Biochemist: Which surface does this minibinder cover on the Pectobacterium YD repeat-containing protein?

Target: MSDYAVVAPDGNRWQWWLDADARVIRERDMAGTGTHYSYDEDGHCIAIRESETRHFLYDGRGLLIKETAPDDTLHYRYDAAGRLIRKQVVQPGYRPQVWHYRRDNRNQLRVVDTPTGER

Starting binder: SLAEAMEGMGPRERLEFFDKVLRLLLQEVEEAGNEALARMIRPVIFTIRSYIEDPNLSPDDPYLQELYAAIEMVLEQVTRMRERRRQ

Predicted complex (target, then binder):
């Protein structure tokens, strides 16, 4: 198996992996998104499957506060006890989708509001 | 060095040549519907243009050797694609 890469002057990298027949079987783009390619016995590409690399950011308590991927960004907020109270999903071409999580006086989750925006 | 032995064409001139060649090949690959190869060619062209426009371009940049290897691989894959289409 061979691999090839190009690195632009700004540091962005694209990488490809090839099988023994020099066909591209895997790719990783500048955002870290992986793509897999499948071929039939005649060498025709019969499938392209994308995967994504997600990045995670944590606050000083170790709680996840942000996820970033090529097609969406997620934000999380917590109360002082470290319990989730808000989740937001931002996607190009759509209004932000927001979930609100509420706790009753016994600290049990009672209400999950549905997303408020969608296009 | 090998880059110095080939100085009849500077690195920027060489990249300009490959930029023109690969853009023509990309059109052919797109018309053939070979999306896997097209997805490879586009970042290679982008990278070529980025180096052409980089005022600090050095013939000794090790990433240029990687870029040339990727260009050679693209040329080989287009040749293989053409052979399959003739059958």

Structural biologist: Its third and fourth helices cover strands bearing the target's Val6, Trp14, Trp16, Glu27 and Tyr37. Every structure and binding outcome here is computed, not measured. Each variant is built on the template, the best design so far.

Biochemist: True or false: changing the binder's arginine 39 to lysine, phenylalanine 46 to arginine and alanine 70 to tryptophan favors binding.

Structural biologist: False; predicted binding is far worse. The template's Arg39 forms salt bridges with target Glu27 and Glu50 and hydrogen bonds with Thr35 and Tyr37. The variant has no reliable pose, so its contacts are unknown.

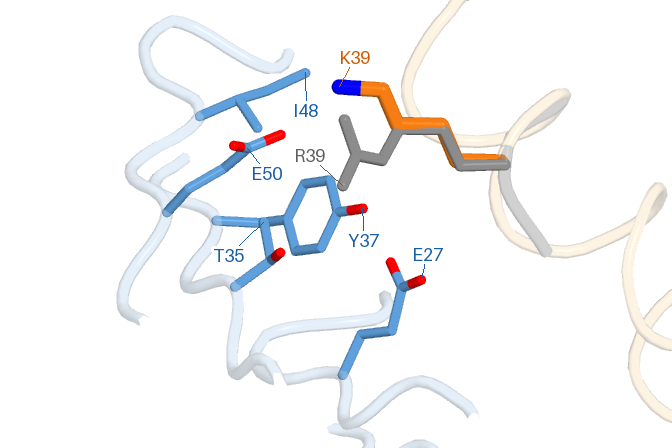
Arginine 39 to lysine, overlaid on the template near target Glu27 and Glu50, with the old side chain gray, the new orange and target residues blue. Throughout, dashed lines are the polar contacts of just the one model drawn; some don't hold up in repeat predictions, and the text doesn't count them.

Biochemist: Comment on alanine 36 to tyrosine, tyrosine 51 to arginine and aspartate 54 to glycine.

Structural biologist: They strongly disfavor predicted binding. The template's Tyr51 hydrogen-bonds to the target's Val7 backbone and, like Asp54, rests against target Pro9. Losing that ring may matter, but the new placement is uncertain.

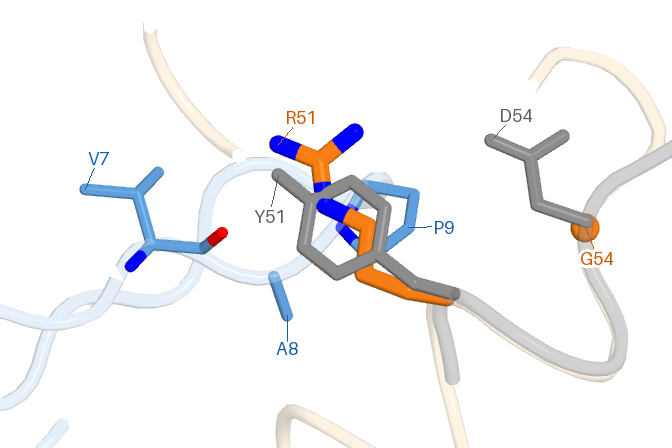
Tyrosine 51 to arginine and aspartate 54 to glycine, overlaid near target Val7, Ala8 and Pro9.

Biochemist: Is binding better with proline 43 to phenylalanine, methionine 73 to leucine and arginine 84 to glutamine?

Structural biologist: No, it is predicted to be worse, with no dependable pose. Binder Pro43 lies against target Trp14 and Trp16, where phenylalanine may be too bulky.

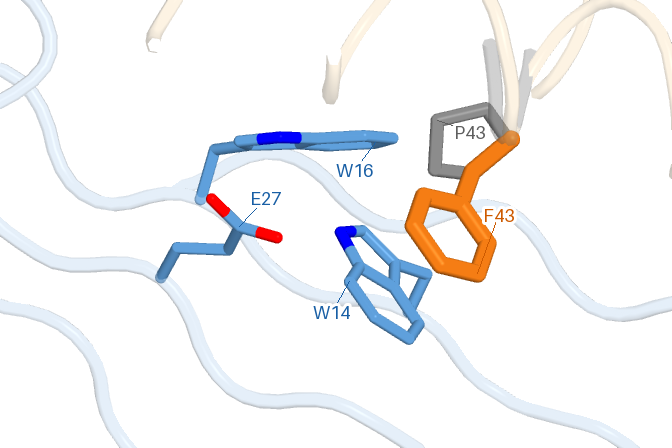
Proline 43 to phenylalanine beside target Trp14 and Trp16.

Biochemist: Before I order arginine 39 to valine, glutamate 66 to lysine and arginine 80 to histidine, do they hurt?

Structural biologist: Yes, modelled binding suffers. The new contacts are unresolved, but valine cannot reproduce the salt bridges of binder Arg39.

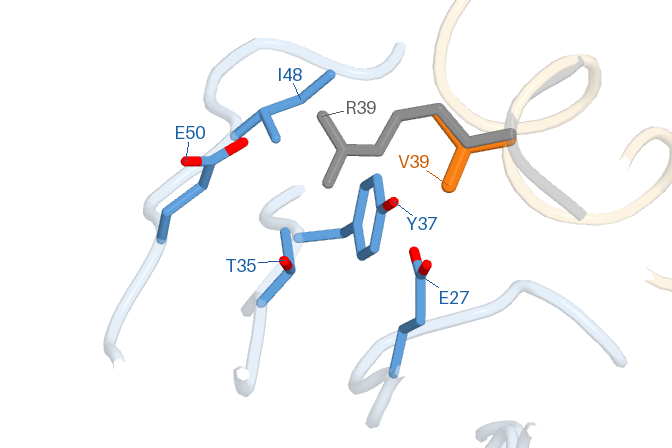
Arginine 39 to valine, overlaid near target Glu27 and Glu50.

Biochemist: True or false: arginine 39 to methionine, serine 50 to histidine and alanine 69 to glycine favor binding.

Structural biologist: False; predicted binding falls sharply, without a clear pose. Methionine lacks arginine's charge, and glycine removes a methyl group that touches target Tyr4.

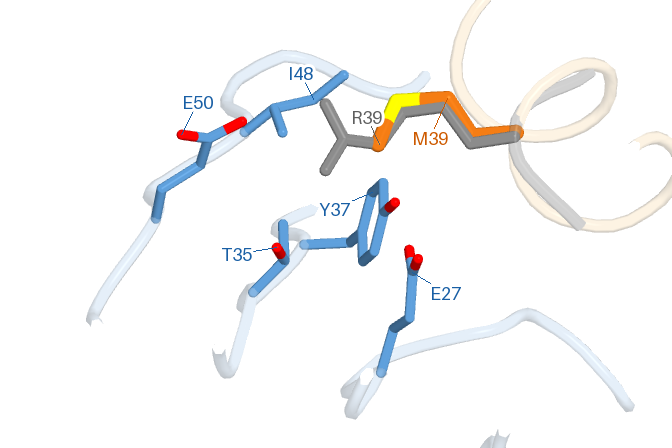
Arginine 39 to methionine, overlaid near target Glu27 and Tyr37.

Biochemist: How do proline 43 to alanine, serine 50 to alanine and tyrosine 63 to asparagine affect binding?

Structural biologist: They strongly favor it in the prediction, and this becomes the template. Each keeps its target partners: Trp14 and Trp16, Pro9, and Val7, respectively. Elsewhere the binder gains contacts with target Val24, Leu18 and Arg23, while its Arg39 loses target Glu50 and its Val44 loses target Trp16. Alanine suits helices and may steady the third, though no substitution is tested alone.

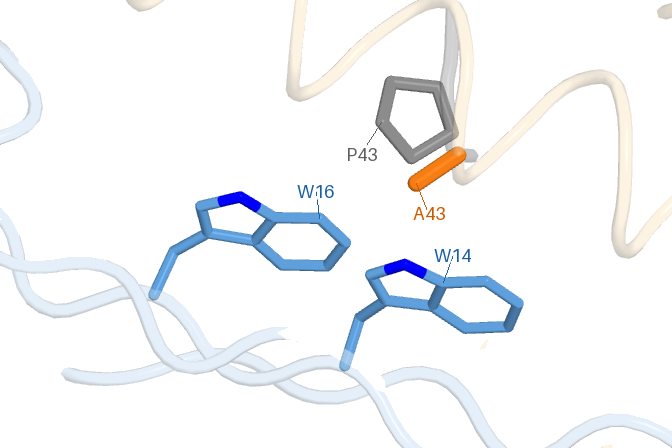
Proline 43 to alanine beside target Trp14 and Trp16.

Biochemist: Does binding improve with glutamate 35 to threonine, arginine 39 to glutamine and tyrosine 51 to histidine?

Structural biologist: No, it is computed to be far worse, with uncertain docking. Glutamine cannot form a salt bridge with target Glu27, and histidine offers target Pro9 a smaller ring.

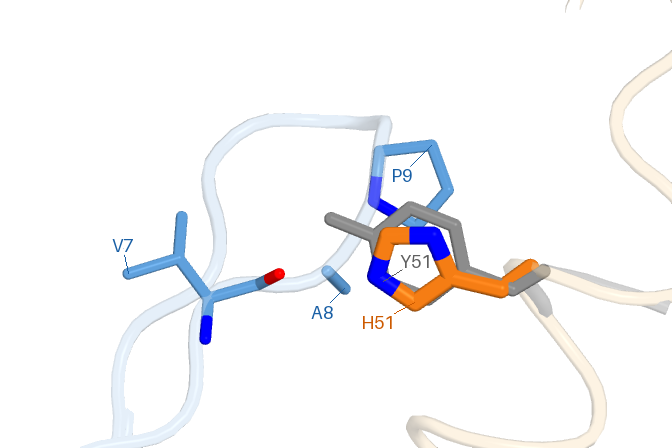
Tyrosine 51 to histidine, overlaid near target Val7, Ala8 and Pro9.

Biochemist: Would ordering methionine 40 to phenylalanine, tyrosine 51 to tryptophan and glutamine 77 to tyrosine cost me binding?

Structural biologist: Yes, the predicted loss is large. The template's Met40 meets target Trp16, and its Gln77 meets target Leu18 and Ala22. Three bigger side chains may crowd the interface, though no trustworthy pose shows it.

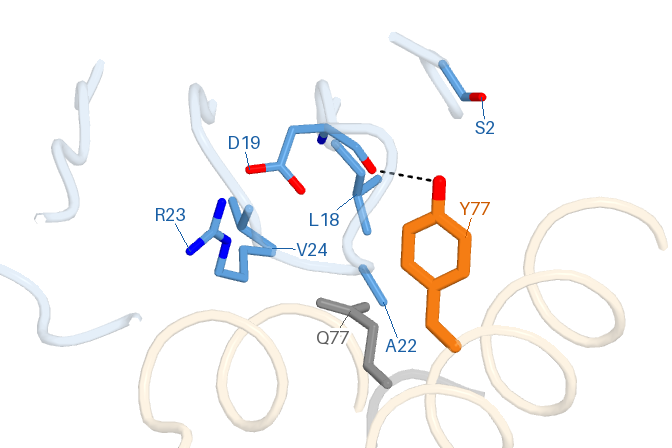
Glutamine 77 to tyrosine beside target Leu18 and Ala22.

Biochemist: True or false: arginine 39 to tyrosine, methionine 40 to phenylalanine and glutamate 66 to methionine favor binding.

Structural biologist: False; expected binding is far weaker and the placement unclear. Rigid rings replace flexible side chains facing target Glu27 and Trp16, and may fit poorly.

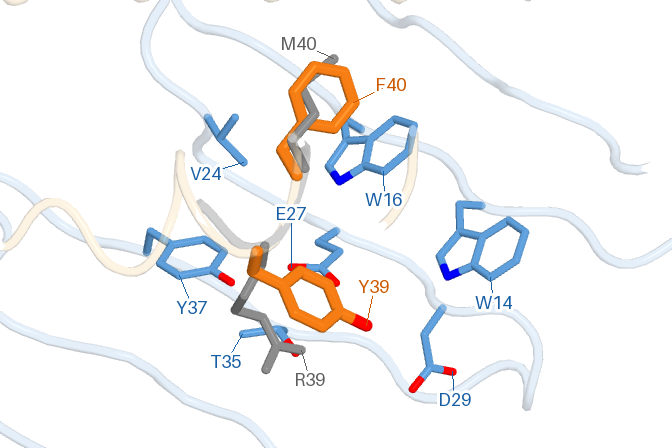
Arginine 39 to tyrosine and methionine 40 to phenylalanine, overlaid near target Trp16 and Glu27.

Biochemist: Comment on arginine 39 to glycine, threonine 47 to glutamate and alanine 70 to histidine.

Structural biologist: They heavily disfavor modelled binding, leaving no settled pose. Binder Thr47 sits against target Val6 and Ala8, a nonpolar patch probably unsuited to a charge, and glycine forfeits arginine's salt bridge.

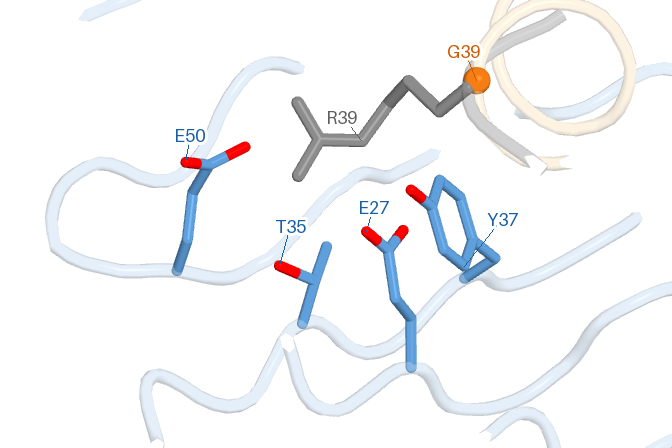
Arginine 39 to glycine, overlaid near target Glu27 and Tyr37.

Biochemist: Is binding better with arginine 39 to tyrosine, glutamine 77 to lysine and arginine 84 to glutamate?

Structural biologist: No, far worse by prediction. The geometry is uncertain, but the variant removes the charge facing target Glu27 and adds one where glutamine meets nonpolar target Leu18.

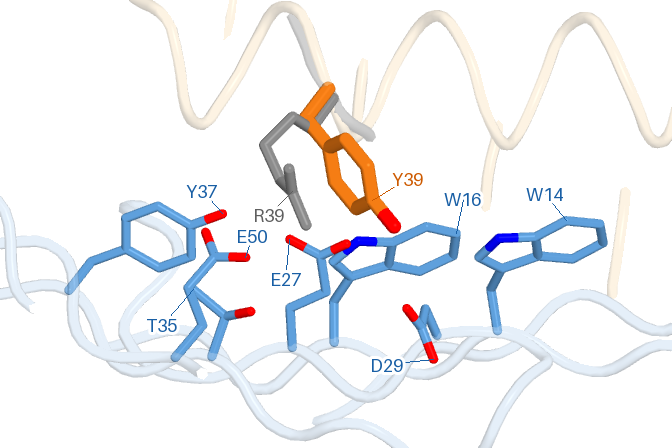
Arginine 39 to tyrosine, overlaid near target Glu27 and Tyr37.

Biochemist: Before I order phenylalanine 46 to isoleucine, tyrosine 51 to lysine and methionine 73 to valine, do they hurt?

Structural biologist: Yes, predicted binding suffers badly, and no convincing pose emerges. The rings against target Trp14 and Pro9 disappear, as does the methionine against target Tyr4 and Leu18; any could contribute.

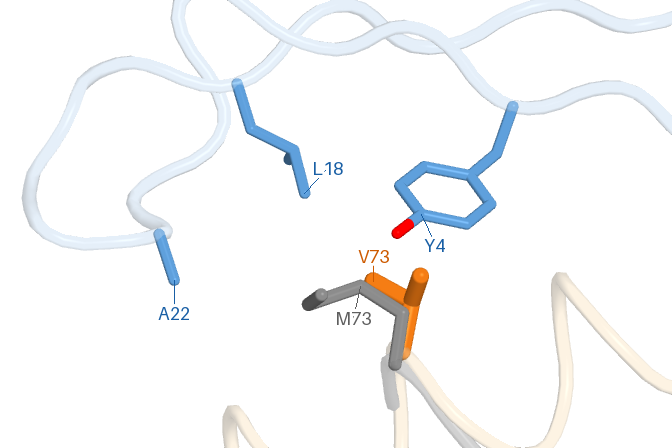
Methionine 73 to valine beside target Tyr4 and Leu18.

Biochemist: True or false: alanine 36 to proline, threonine 47 to valine and methionine 73 to alanine favor binding.

Structural biologist: True; predicted binding improves, and this becomes the template. Binder Pro36 keeps target Val24 and Tyr37 and adds Tyr39 and Cys45. Binder Val47, with a methyl replacing threonine's hydroxyl, keeps target Val6 and Ala8 and adds Trp14. Binder Ala73 retains only target Tyr4, while binder Val44 regains target Trp16. Broader nonpolar packing plausibly explains the joint gain.

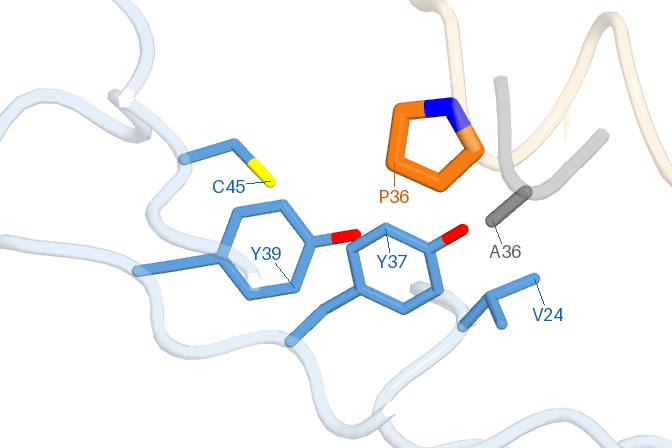
Alanine 36 to proline beside target Val24, Tyr37, Tyr39 and Cys45.

Biochemist: Do arginine 39 to glutamate, phenylalanine 46 to alanine and glutamine 77 to leucine favor or disfavor binding?

Structural biologist: They disfavor it in the model. Binder Glu39 faces target Glu27 with a like charge instead of a salt bridge, and binder Ala46 loses target Trp14. Leucine preserves the contacts with target Leu18 and Ala22, making the other two likelier causes.

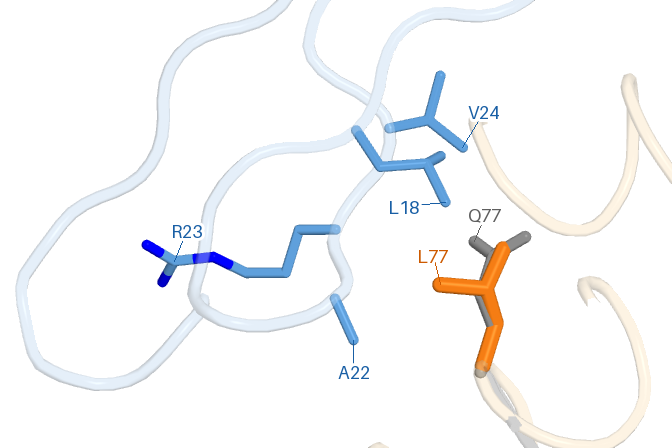
Glutamine 77 to leucine beside target Leu18 and Ala22.

Biochemist: Does binding improve with arginine 39 to tyrosine, alanine 70 to tyrosine and glutamine 77 to arginine?

Structural biologist: No, the prediction is far worse, with no credible placement. Besides losing the bridge to target Glu27, the variant puts a large ring where binder Ala70 only grazes target Tyr4, Ala5 and Val6.

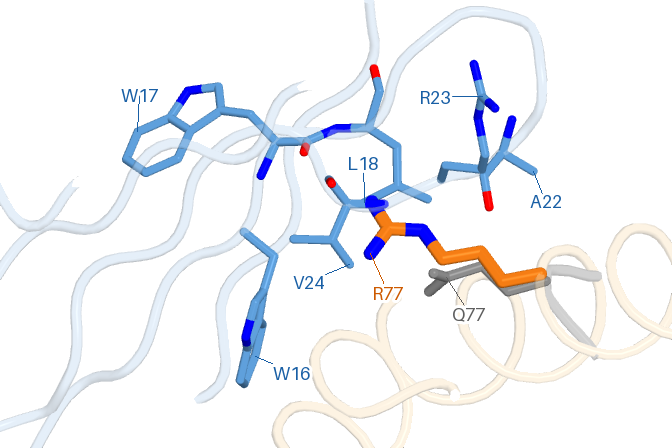
Glutamine 77 to arginine, overlaid near target Leu18 and Ala22.

Biochemist: If I order glutamate 35 to glutamine, alanine 50 to isoleucine and alanine 70 to glutamate, does binding suffer?

Structural biologist: Yes, severely, by prediction. Binder Glu35 has no steady partner in the template, so bulk beside target Pro9 or charge beside target Val6 seems more suspect, although the pose is undetermined.

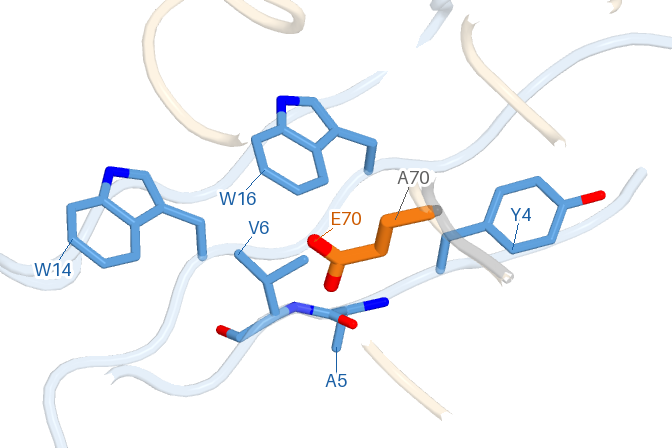
Alanine 70 to glutamate, overlaid near target Tyr4, Ala5 and Val6.

Biochemist: True or false: valine 47 to alanine, alanine 70 to proline and arginine 84 to glutamate favor binding.

Structural biologist: False; computed binding drops steeply, even though binder Glu84 turns a like-charge pairing with target Arg23 into a salt bridge and binder Pro70 settles against target Tyr4 and Val6. Binder Ala47 only brushes target Val6 and Pro9, and arginine's hydrogen bond to the target's Asp21 backbone disappears. Lost packing, or proline straining the fourth helix, may outweigh the gains.

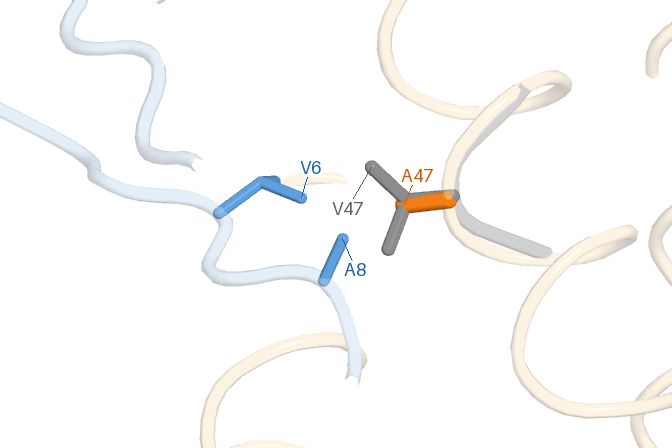
Valine 47 to alanine near target Val6 and Ala8, with the template overlaid on the variant's pose.

Biochemist: Comment on methionine 40 to phenylalanine, alanine 70 to methionine and glutamate 76 to leucine.

Structural biologist: They greatly disfavor predicted binding. Added bulk near target Trp16 and Val6 may not fit, but without a reliable pose the contacts cannot say.

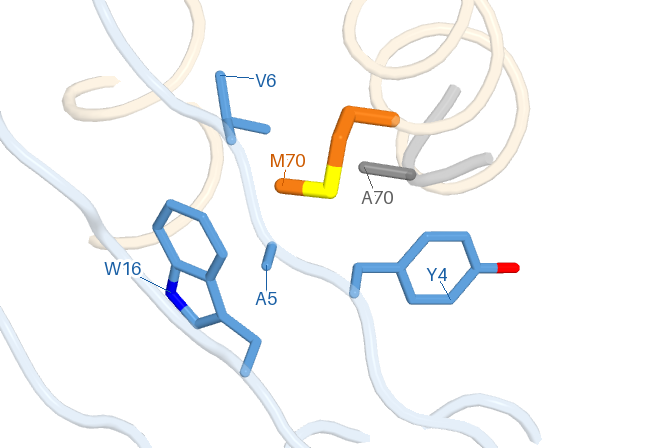
Alanine 70 to methionine beside target Tyr4, Val6 and Trp16.

Biochemist: Is binding better with tyrosine 51 to tryptophan, glutamate 66 to arginine and leucine 67 to asparagine?

Structural biologist: No, it is predicted to be worse. Tryptophan keeps tyrosine's contacts, and asparagine adds a hydrogen bond to the target's Val7 backbone. However, binder Arg66 approaches the positive target Arg13, and binder Pro36 loses target Val24. Repulsion, or polar asparagine against target Val6, may be responsible.

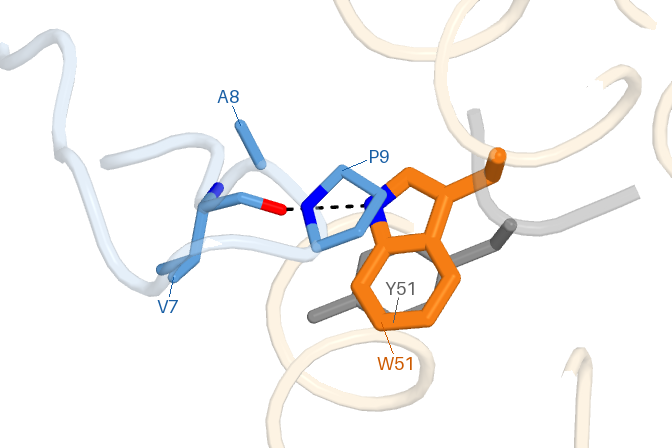
Tyrosine 51 to tryptophan beside target Val7, Ala8 and Pro9.

Biochemist: Which design is best overall?

Structural biologist: The one combining alanine 36 to proline, proline 43 to alanine, threonine 47 to valine, serine 50 to alanine, tyrosine 63 to asparagine and methionine 73 to alanine. Its interface is confidently modelled, and its predicted binding far exceeds the starting binder's.

Final binder: SLAEAMEGMGPRERLEFFDKVLRLLLQEVEEAGNEPLARMIRAVIFVIRAYIEDPNLSPDDPNLQELYAAIEAVLEQVTRMRERRRQ

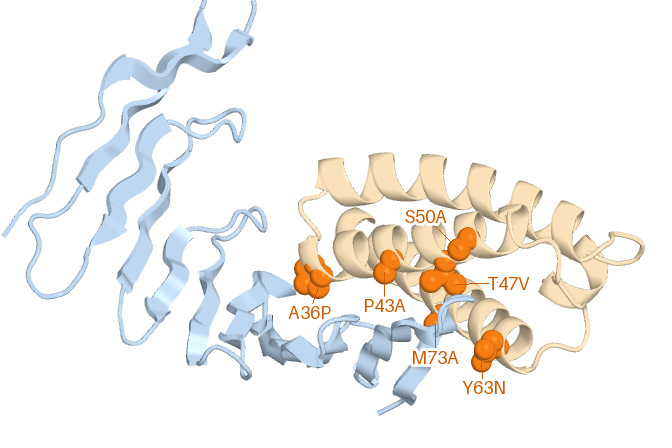
The final complex, with the target pale blue, the binder pale orange and the substituted side chains as orange spheres.

Biochemist: What does this target want from a binder?

Structural biologist: The predictions favor compact nonpolar residues on the third helix: proline at 36 against target Tyr37 and Tyr39, alanine at 43 against the two tryptophans, valine at 47 against target Val6, and alanine at 50 against target Pro9. Around these, they favor keeping binder Arg39 for target Glu27, binder Met40 and Val44 for target Trp16, and binder Phe46 and Tyr51 for target Trp14 and Pro9. On the fourth helix, the preferred design has alanines at 70 and 73, while its Gln77, Arg80 and Arg84 meet the target loop around Ala22.

They disfavor replacing binder Arg39, adding bulk at 40, 43, 50 or 70, and placing like charges near target Glu27 or Arg13. Because the substitutions always come in groups, each single-position preference remains an inference.